The target is an archaeal protein containing a Roadblock/LC7 domain.

Target sequence: MNEIITLLDQLMNVDGVLGCGVVTRDGRPVEMRLPDRMNQETVAIMCATVFGGSTTLHTEAGKSTPTSIKTKTDGYRTEIYQCGRRSLAIIMQEEKSDRDEVKKIVQMLGSEFGSI

The site spans helical stretches near both ends of the chain, where greasy Leu7, Ile105 and Met108 lie among charged residues, and extends to Arg33 on a strand and Asp36 in a loop. The binder is an antibody Fv.

Starting design: VH: QVQLVQSGAEVKKPGASVKVSCKASGYTFGVYDIHWVRQAPGQGLEWMGTISLVLDKTNYAQKFQGRVSMTRDTSTSTVYMELSSLRYEDTAVYYCARLDSVFRKDRGNKVFFFLGYWGQGTLVTVSS VL: QSVLTQPASVSGSPGQSITISCTGTSSDVDLSDDVSWYQQHPGKAPKLMIYEVTKRASGVSSRFSGSKSGNTASLTISGLQAEDEADYYCFSLLKKGGFVFGGGTKLTVL

Predicted starting complex, target first:
């Protein structure tokens, strides 16, 4: 848990990252770094719903489970990654964030959750 | 029981290089940044730089750019600081320290940093 | 000199309270709530005493407290004891990346 908290803190320190968190695949928050106006339970449920929908679409087509989902609106990006076996990472960021740093931290976060 | 154990004291001549090791235990090595801080005799603490193990990146204080190199060996959970072109004024105790953080949602979603764990220090003496 | 200014020395008698200041002298330093304090006895590694301006590290006596007003953070030691005689450093993050220590304050207990 301390390592997971530290990695989320590192994500928050990356240029252009606006929020991040880890949620369970069934939509419960594990640890979140969201703006005050956002409800973390709602974000966790929506994150799991979006990822679950994409997973179902791919498996019904006989394809591999997605490892990530990336969405973009004007000037803003949200990415959802598999994070170990039972968890998802969500990163809310500006379009011009340091995406290489985000990816490296998310990869380490997945390693820390791999045994949970 | 986080522990940082540094290599032993060294005596070097001007113009040589020194490589100090810092072996970590009691936590997941690859997650936390390691900082290097030195202290010349009778002087204050001087931040030298950091190595981010997650990002595989270094950030050095401008004073040491070009003379310092920070590296790691994940298989032994060890970080190294190498200082080259040694001068008499590089005589100091060199410390490694682990960067810790805390997040405060109700203080503007801000991360606060501090050096929570320190190695015992390594005396490097530069003399003829 | 450091962008974090501390008095070179302070002194007090046993049982008194003393305060050590740490003032940011540059726009490159964020002293809002990102200050930590370290105690160093001769021949020893520094020890974390206070982080996040006011939070005591584990095992640190409640005689140690931190505060901030404007661009100055302060460490206050109440009920001064002989063992408090040490050097004290503030530490903060630079806006452009990297970190800086204050110049240090030698506390003498008379």
């Amino acid at each position: 848990m301390n390592e997971i908290i530290t990695l989320l803190d590192q994500l928050m320190n990356v240029d252009g990252v606006l929020g991040c968190g880890v949620v369970t695949r069934d939509g419960r928050p594990v640890e979140m770094r969201l703006p005050d106006r956002m409800n973390q339970e709602t974000v966790a449920i929506m994150c799991a719903t979006v990822f679950g929908g994409s997973t179902t679409l791919h498996t019904e087509a006989g394809k591999s489970t997605p490892t990530s989902i990336k969405t973009k609106t004007d000037g803003y990006r949200t990415e959802i990654y598999q994070c170990g076996r039972r968890s998802l990472a969500i990163i809310m960021q500006e379009e011009k964030s340091d995406r290489d740093e985000v990816k490296k931290i998310v990869q380490m976060l997945g390693s820390e959750f791999g045994s949970i | 029981q986080v522990q940082l154990v540094q290599s032993g004291a060294e005596v070097k001549k001007p113009g040589a290089s020194v490589k100090v090791s810092c072996k970590a235990s009691g936590y997941t090595f690859g997650v936390y940044d390691i900082h290097w801080v030195r202290q010349a005799p009778g002087q204050g603490l001087e931040w030298m730089g950091t190595i981010s193990l997650v990002l595989d990146k270094t950030n050095y204080a401008q004073k040491f750019q070009g003379r310092v190199s920070m590296t790691r060996d994940t298989s032994t959970s060890t970080v190294y600081m190498e200082l080259s072109s040694l001068r008499y004024e590089d005589t100091a105790v060199y410390y490694c320290a682990r960067l810790d953080s805390v997040f405060r949602k109700d203080r503007g979603n801000k991360v606060f940093f501090f050096l929570g764990y320190w190695g015992q220090g390594t005396l490097v003496t530069v003399s003829s | 000199q450091s962008v974090l200014t501390q008095p070179a020395s302070v002194s007090g008698s046993p049982g008194q309270s003393i305060t050590i200041s740490c003032t940011g002298t540059s726009s490159d330093v964020d002293l809002s709530d990102d200050v930590s304090w370290y105690q160093q006895h001769p021949g020893k590694a520094p020890k974390l005493m206070i982080y996040e301006v006011t939070k005591r590290a584990s095992g640190v006596s409640s005689r140690f407290s931190g505060s901030k007003s404007g661009n100055t953070a302060s460490l206050t030691i109440s009920g001064l004891q002989a063992e408090d005689e040490a050097d004290y450093y503030c530490f903060s993050l630079l806006k452009k990346g990297g970190f800086v220590f204050g110049g240090g304050t030698k506390l003498t207990v008379l």

Binder residues carry H: or L: for the heavy or light chain, and target residues have no prefix. Numbering is sequential along each chain. Every structure and binding effect described here is predicted by computation, not measured. Each candidate is made from the baseline, the best design so far, and compared with it.

## Candidate 1

Q: What does H:p.Lys105Asn do in CDR-H3?

A: It underperforms badly in silico. H:Lys105 forms a salt bridge with Asp36, whereas the shorter, neutral asparagine leaves the binder without a reliable pose. The starting design may depend on that charge pair to hold its loop, though other baselines need not.

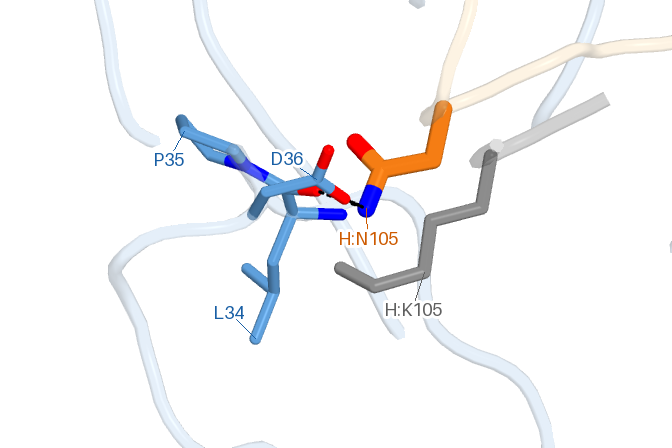
H:p.Lys105Asn near Leu34, Pro35 and Asp36, with the old side chain gray, the new one orange and target residues blue. Each close-up shows one of several predicted models, with close polar atoms joined by dashes; the text follows the consensus of the predictions, so the two can differ.

## Candidate 2

Q: How does H:p.Lys105Gly + H:p.Phe113Trp fare, both in CDR-H3?

A: Predicted binding is sharply reduced. Glycine cannot bridge to Asp36, and tryptophan enlarges a ring that rests against Asn13. No dependable complex emerges, and either replacement could be responsible.

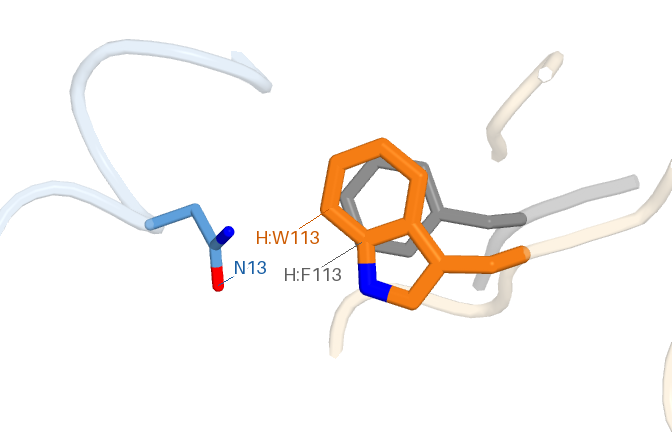
H:p.Phe113Trp beside Asn13.

## Candidate 3

Q: What follows from L:p.Val29Ser in CDR-L1?

A: It is predicted to bind better and becomes the baseline. Neither valine nor serine makes lasting contact with the target, so contacts do not explain the gain. A small polar side chain might change how the loop settles.

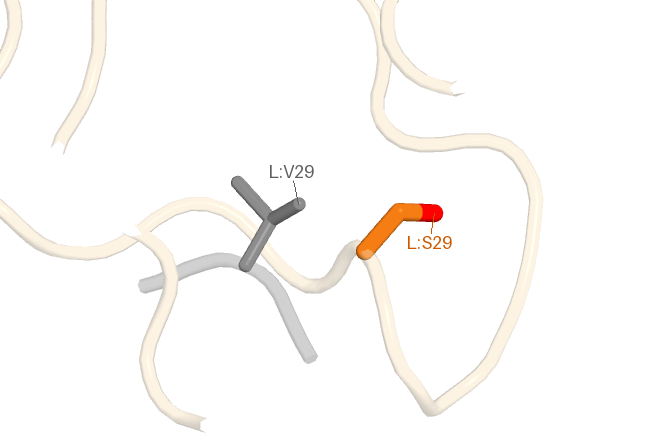
L:p.Val29Ser, with the old binder overlaid on the new pose and no target residue near enough to draw.

## Candidate 4

Q: What happens when CDR-H1 receives H:p.Val31Leu + H:p.Tyr32Trp?

A: The pair is predicted to destabilize the complex severely. In the baseline, H:Val31 nestles among Glu3, Thr6, Leu7, Met108 and Glu112, its backbone hydrogen-bonded to Gln10. H:Tyr32 lies against Glu3 and Thr6 and hydrogen-bonds to the latter. With both enlarged, no trustworthy pose is found. Crowding is plausible, but the two effects cannot be separated.

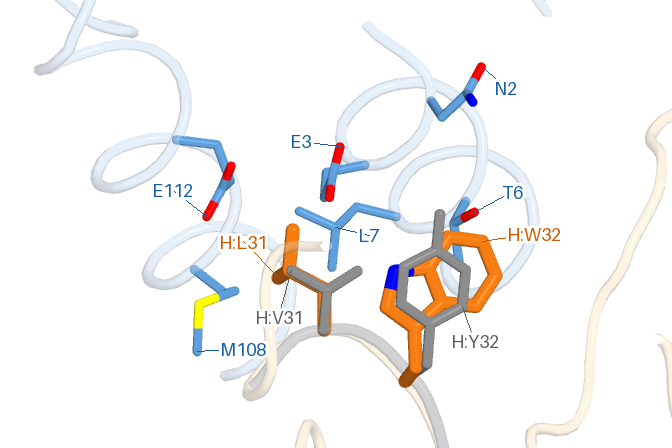
H:p.Val31Leu + H:p.Tyr32Trp, overlaid on the earlier design's pose, with Glu3, Thr6, Leu7, Met108 and Glu112.

## Candidate 5

Q: And H:p.Val31Arg on its own?

A: This candidate is predicted to bind far worse. Valine's contacts with both helices give way to an uncertain pose. Glu3 and Glu112 might seem to invite a positive charge, but the space beside Leu7 and Met108 probably suits a compact hydrophobic group.

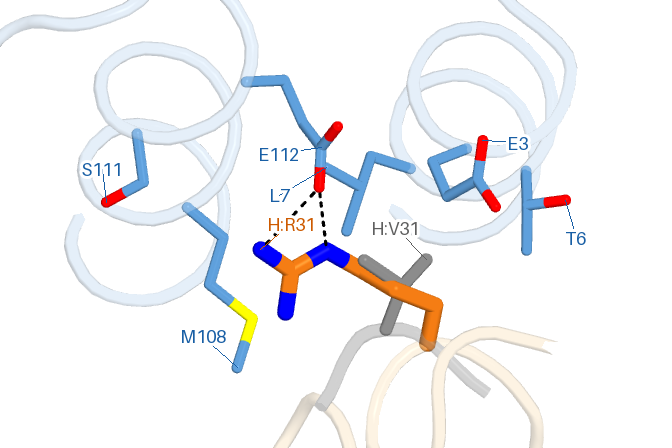
H:p.Val31Arg among Glu3, Thr6, Leu7, Met108 and Glu112.

## Candidate 6

Q: What is the effect of H:p.Tyr32Lys, next door in CDR-H1?

A: Predicted binding falls steeply. Lysine still touches Thr6 but gives up tyrosine's hydrogen bond to it and the packing against Glu3. H:Thr28 loses its backbone bond to Glu3, and both it and H:Val31 stop packing against Glu112. New contacts from H:Val54 to Leu7 and Gln10 do not compensate. Tyrosine seems to help seat the whole loop.

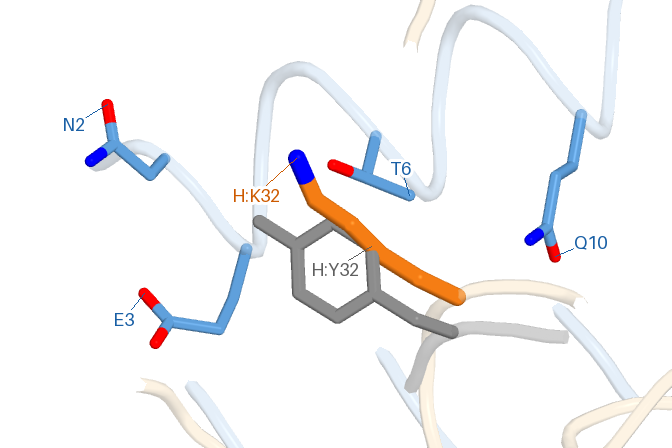
H:p.Tyr32Lys with Asn2, Glu3, Thr6 and Gln10.

## Candidate 7

Q: How does H:p.Val102Thr + L:p.Asp30Arg compare, in CDR-H3 and CDR-L1?

A: It outperforms the baseline in silico, and both replacements are kept. H:Thr102 only grazes Asp9, as valine does, and position L:30 has no persistent target contact before or after. Turning a negative charge positive could suit this acidic site at long range, but the contacts offer no explanation, and neither replacement can be credited alone.

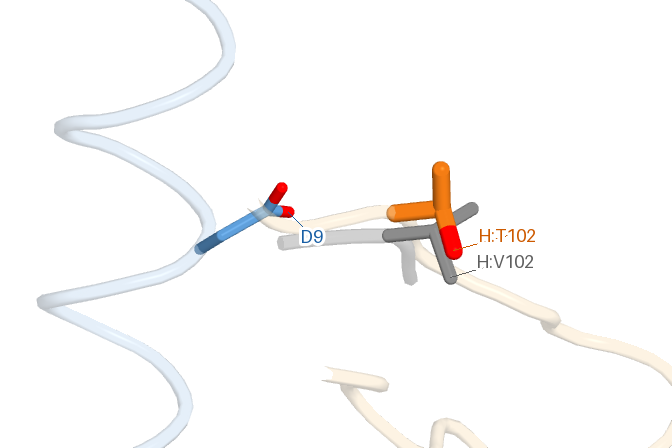
H:p.Val102Thr near Asp9.

## Candidate 8

Q: What comes of L:p.Gly98Val in CDR-L3?

A: It is predicted to stabilize the complex and is carried forward. Valine, like the glycine, does not engage the target steadily. However, nearby L:Lys96 gains salt bridges to Asp15 and Glu101, and H:Thr28 picks up a hydrogen bond to Glu3. Valine restricts the backbone more than glycine does, which may aim the lysine at its acidic partners.

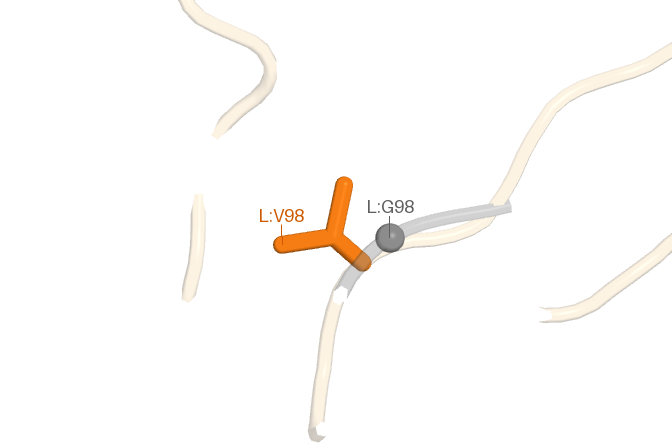
L:p.Gly98Val, with no target residue within drawing range.

## Candidate 9

Q: What does H:p.Asn109Met mean for CDR-H3?

A: Predicted binding is improved, making this the new baseline. Asparagine offers a hydrogen bond to the Leu34 backbone, while methionine instead spreads across Met12, Arg33, Leu34 and Pro35. H:Val111 also reaches Met12, and the H:Lys105 salt bridge to Asp36, which had lapsed, returns. This largely nonpolar patch apparently rewards a flexible hydrophobic chain more than a small polar one.

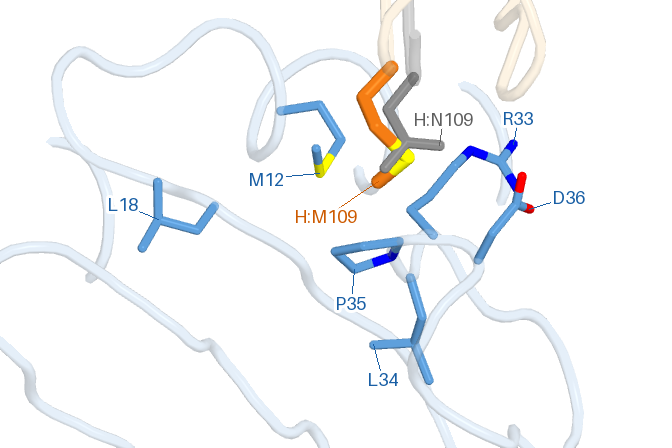
H:p.Asn109Met with Met12, Leu18, Arg33, Leu34, Pro35 and Asp36.

## Candidate 10

Q: What does H:p.Lys105Ser do to this CDR-H3?

A: Predicted binding is essentially unchanged, so lysine stays. Serine trades the salt bridge and packing at Asp36, along with a bond to the Leu34 backbone, for a hydrogen bond to Asp36. H:Met109 also slips off Arg33. The charge is dispensable here, in contrast to what the starting design suggested, perhaps because the loop now has other support.

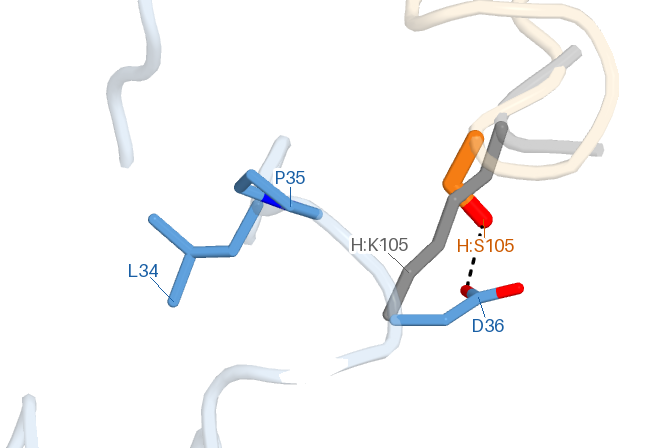
H:p.Lys105Ser near Leu34, Pro35 and Asp36.

## Candidate 11

Q: Where does H:p.Tyr32Arg + H:p.Leu55Ile lead, in CDR-H1 and CDR-H2?

A: The candidate underperforms in silico. Isoleucine preserves leucine's packing against Glu101, Lys104 and Ile105 and its backbone bond to Lys104. Arginine hydrogen-bonds to Thr6 but abandons Glu3. Although H:Val54 gains Leu7, H:Val31 leaves Thr6, and H:Thr28 loses its backbone bond to Glu3 and its packing against Glu112. The resemblance to H:p.Tyr32Lys casts suspicion on arginine without isolating it.

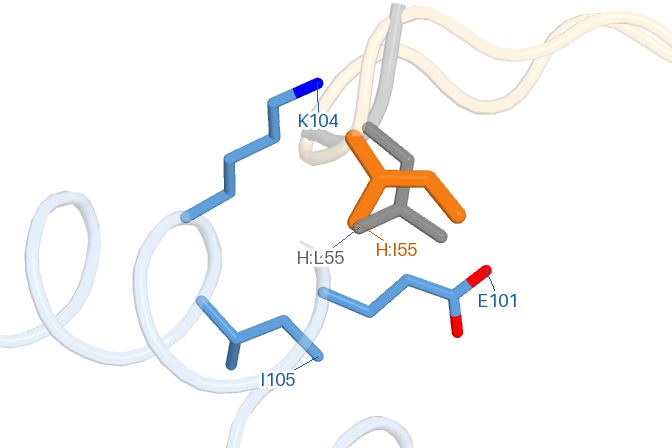
H:p.Leu55Ile against Glu101, Lys104 and Ile105.

## Candidate 12

Q: What about H:p.Met109Arg + H:p.Phe113Tyr, both in CDR-H3?

A: Together they are predicted to bind worse. Arginine keeps Leu34 and Pro35 and bonds to the Leu18 backbone, but lets go of Met12 and Arg33. Tyrosine merely brushes Asn13, where phenylalanine packs. H:Phe103 also loses Met12, and H:Lys105 its bonds to Leu34 and Asp36. Poorer hydrophobic coverage is a reasonable guess, though each replacement's share is unknown.

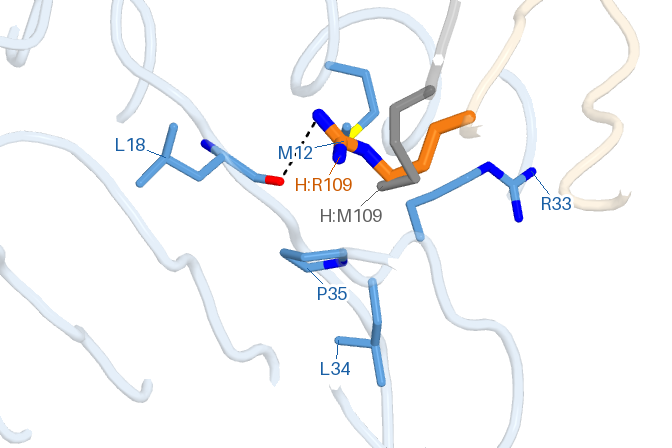
H:p.Met109Arg with Met12, Leu18, Arg33, Leu34 and Pro35.

## Candidate 13

Q: How does CDR-H3 respond to H:p.Lys105Gln?

A: It performs about level with the baseline in silico and is not adopted. Glutamine retains the bond to the Leu34 backbone and the packing against Asp36, without the salt bridge. Elsewhere, H:Met109 loses Arg33 and H:Val54 gains Leu7. A neutral hydrogen-bond donor seems sufficient in this setting.

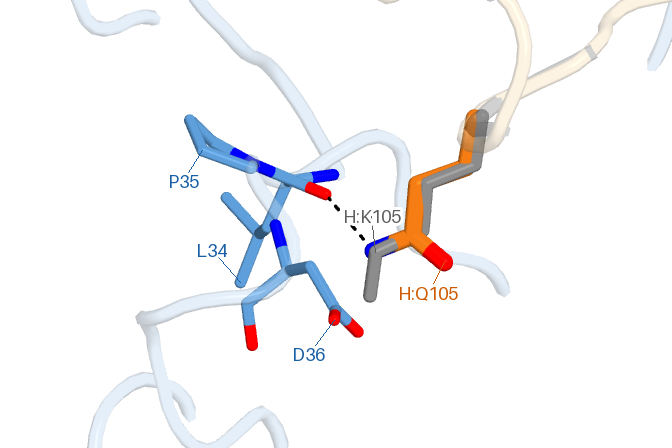
H:p.Lys105Gln beside Leu34, Pro35 and Asp36.

## Candidate 14

Q: What results from H:p.Phe113Ser in CDR-H3?

A: Predicted binding hardly moves, and the baseline stands. Serine loses the ring's contact with Asn13, but H:Val111 shifts its packing from Met12 to Asn13. The aromatic contact appears to contribute little, or a neighbour can cover for it.

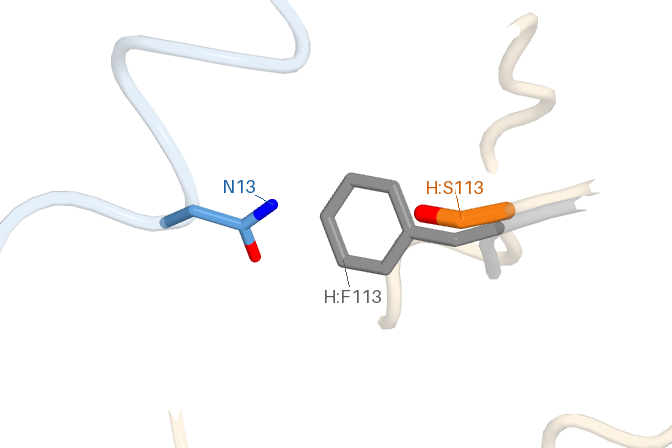
H:p.Phe113Ser near Asn13.

## Candidate 15

Q: What does H:p.Thr28Ser change in CDR-H1?

A: The complex is predicted to be about as stable as before, so threonine remains. Serine keeps the backbone bond and packing at Glu3 and the hydrogen bond to Glu112. It loses the side-chain bond to Glu3 and the packing against Glu112. A small hydroxyl residue seems enough between these acids, with or without the methyl group.

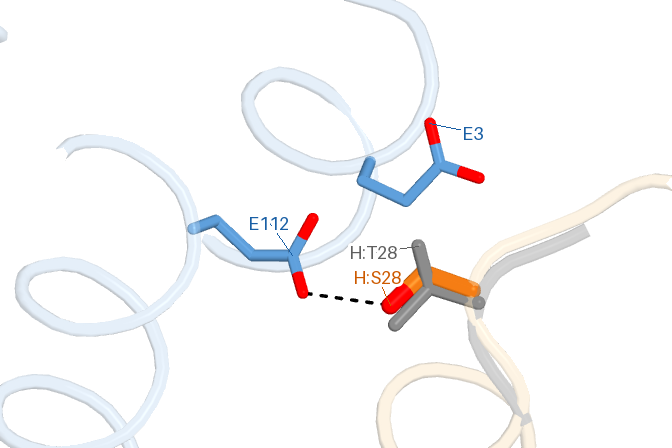
H:p.Thr28Ser with Glu3 and Glu112.

## Candidate 16

Q: How does H:p.Tyr32Phe + H:p.Phe103Met turn out, in CDR-H1 and CDR-H3?

A: Predicted binding is greatly reduced. H:Phe32 keeps tyrosine's contacts with Glu3 and Thr6 and adds Asn2. H:Met103 holds Arg33 but loses Met12, which H:Val111 also releases, and H:Lys105 no longer bonds to the Leu34 backbone. The visible losses cluster in CDR-H3, suggesting that the H:Phe103 ring organizes that region, but the missing tyrosine hydroxyl may matter too.

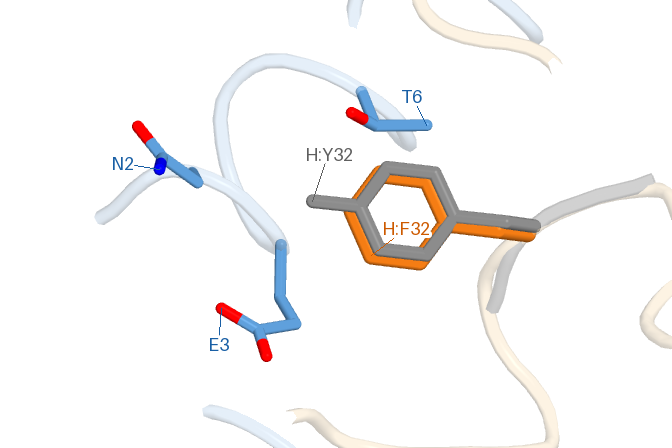
H:p.Tyr32Phe with Asn2, Glu3 and Thr6.

## Candidate 17

Q: What is the outcome of H:p.Lys105Arg in CDR-H3?

A: It is predicted to bind about equally well, and the baseline is retained. Arginine reproduces lysine's contacts with Leu34 and Asp36, including the salt bridge, and adds a hydrogen bond to the Pro35 backbone. The extra bond brings no clear benefit, consistent with a position that is now tolerant.

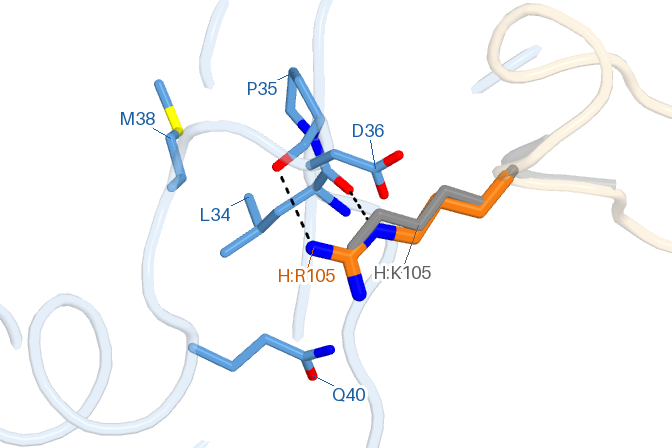
H:p.Lys105Arg with Leu34, Pro35, Asp36, Met38 and Gln40.

## The resulting design

Candidate 9 is the best overall, carrying H:p.Val102Thr + H:p.Asn109Met + L:p.Val29Ser + L:p.Asp30Arg + L:p.Gly98Val. It is predicted to bind far better than the starting design, with a confidently modelled interface.

Final design: VH: QVQLVQSGAEVKKPGASVKVSCKASGYTFGVYDIHWVRQAPGQGLEWMGTISLVLDKTNYAQKFQGRVSMTRDTSTSTVYMELSSLRYEDTAVYYCARLDSTFRKDRGMKVFFFLGYWGQGTLVTVSS VL: QSVLTQPASVSGSPGQSITISCTGTSSDSRLSDDVSWYQQHPGKAPKLMIYEVTKRASGVSSRFSGSKSGNTASLTISGLQAEDEADYYCFSLLKKGVFVFGGGTKLTVL

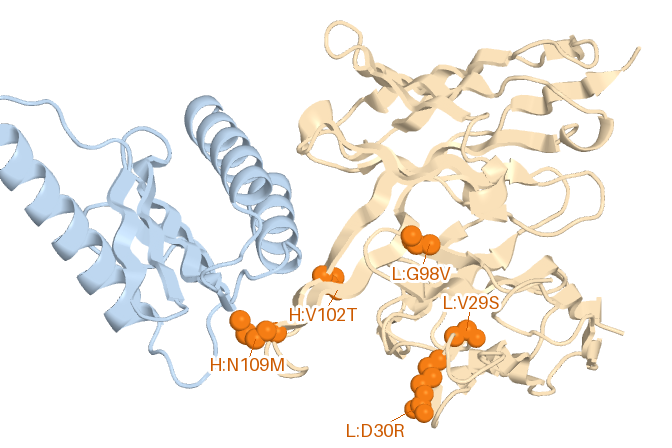
The whole final complex, with the target pale blue, the binder pale orange and side chains that differ from the start as orange spheres.

## What this target wants

On the helices, the predictions favor a small hydroxyl residue at H:28, compact valine at H:31 and tyrosine at H:32. Hydrophobic H:Val54 and H:Leu55 cover Ile105 and its neighbours, while H:Lys57 pairs with Glu101 and H:Ser101 bonds to Asp9, although only H:Leu55 among these is varied, and never alone.

Around Met12 and the stretch from Arg33 to Pro35, they favor hydrophobic coverage by H:Met109, with H:Phe103 and H:Val111 alongside. In the light chain, they favor valine at L:98, which may position L:Lys96 toward Asp15 and Glu101, and serine at L:29, though neither contacts the target steadily. In the improved design, H:105 accepts lysine, arginine, glutamine or serine, and H:113 can do without its ring.

The predictions argue against placing long, positively charged side chains at H:31 or H:32 simply because acids are nearby. More tentatively, they disfavor added bulk at those positions and changes that uncover Met12. They also caution against removing H:Lys105 before the rest of the interface is well supported.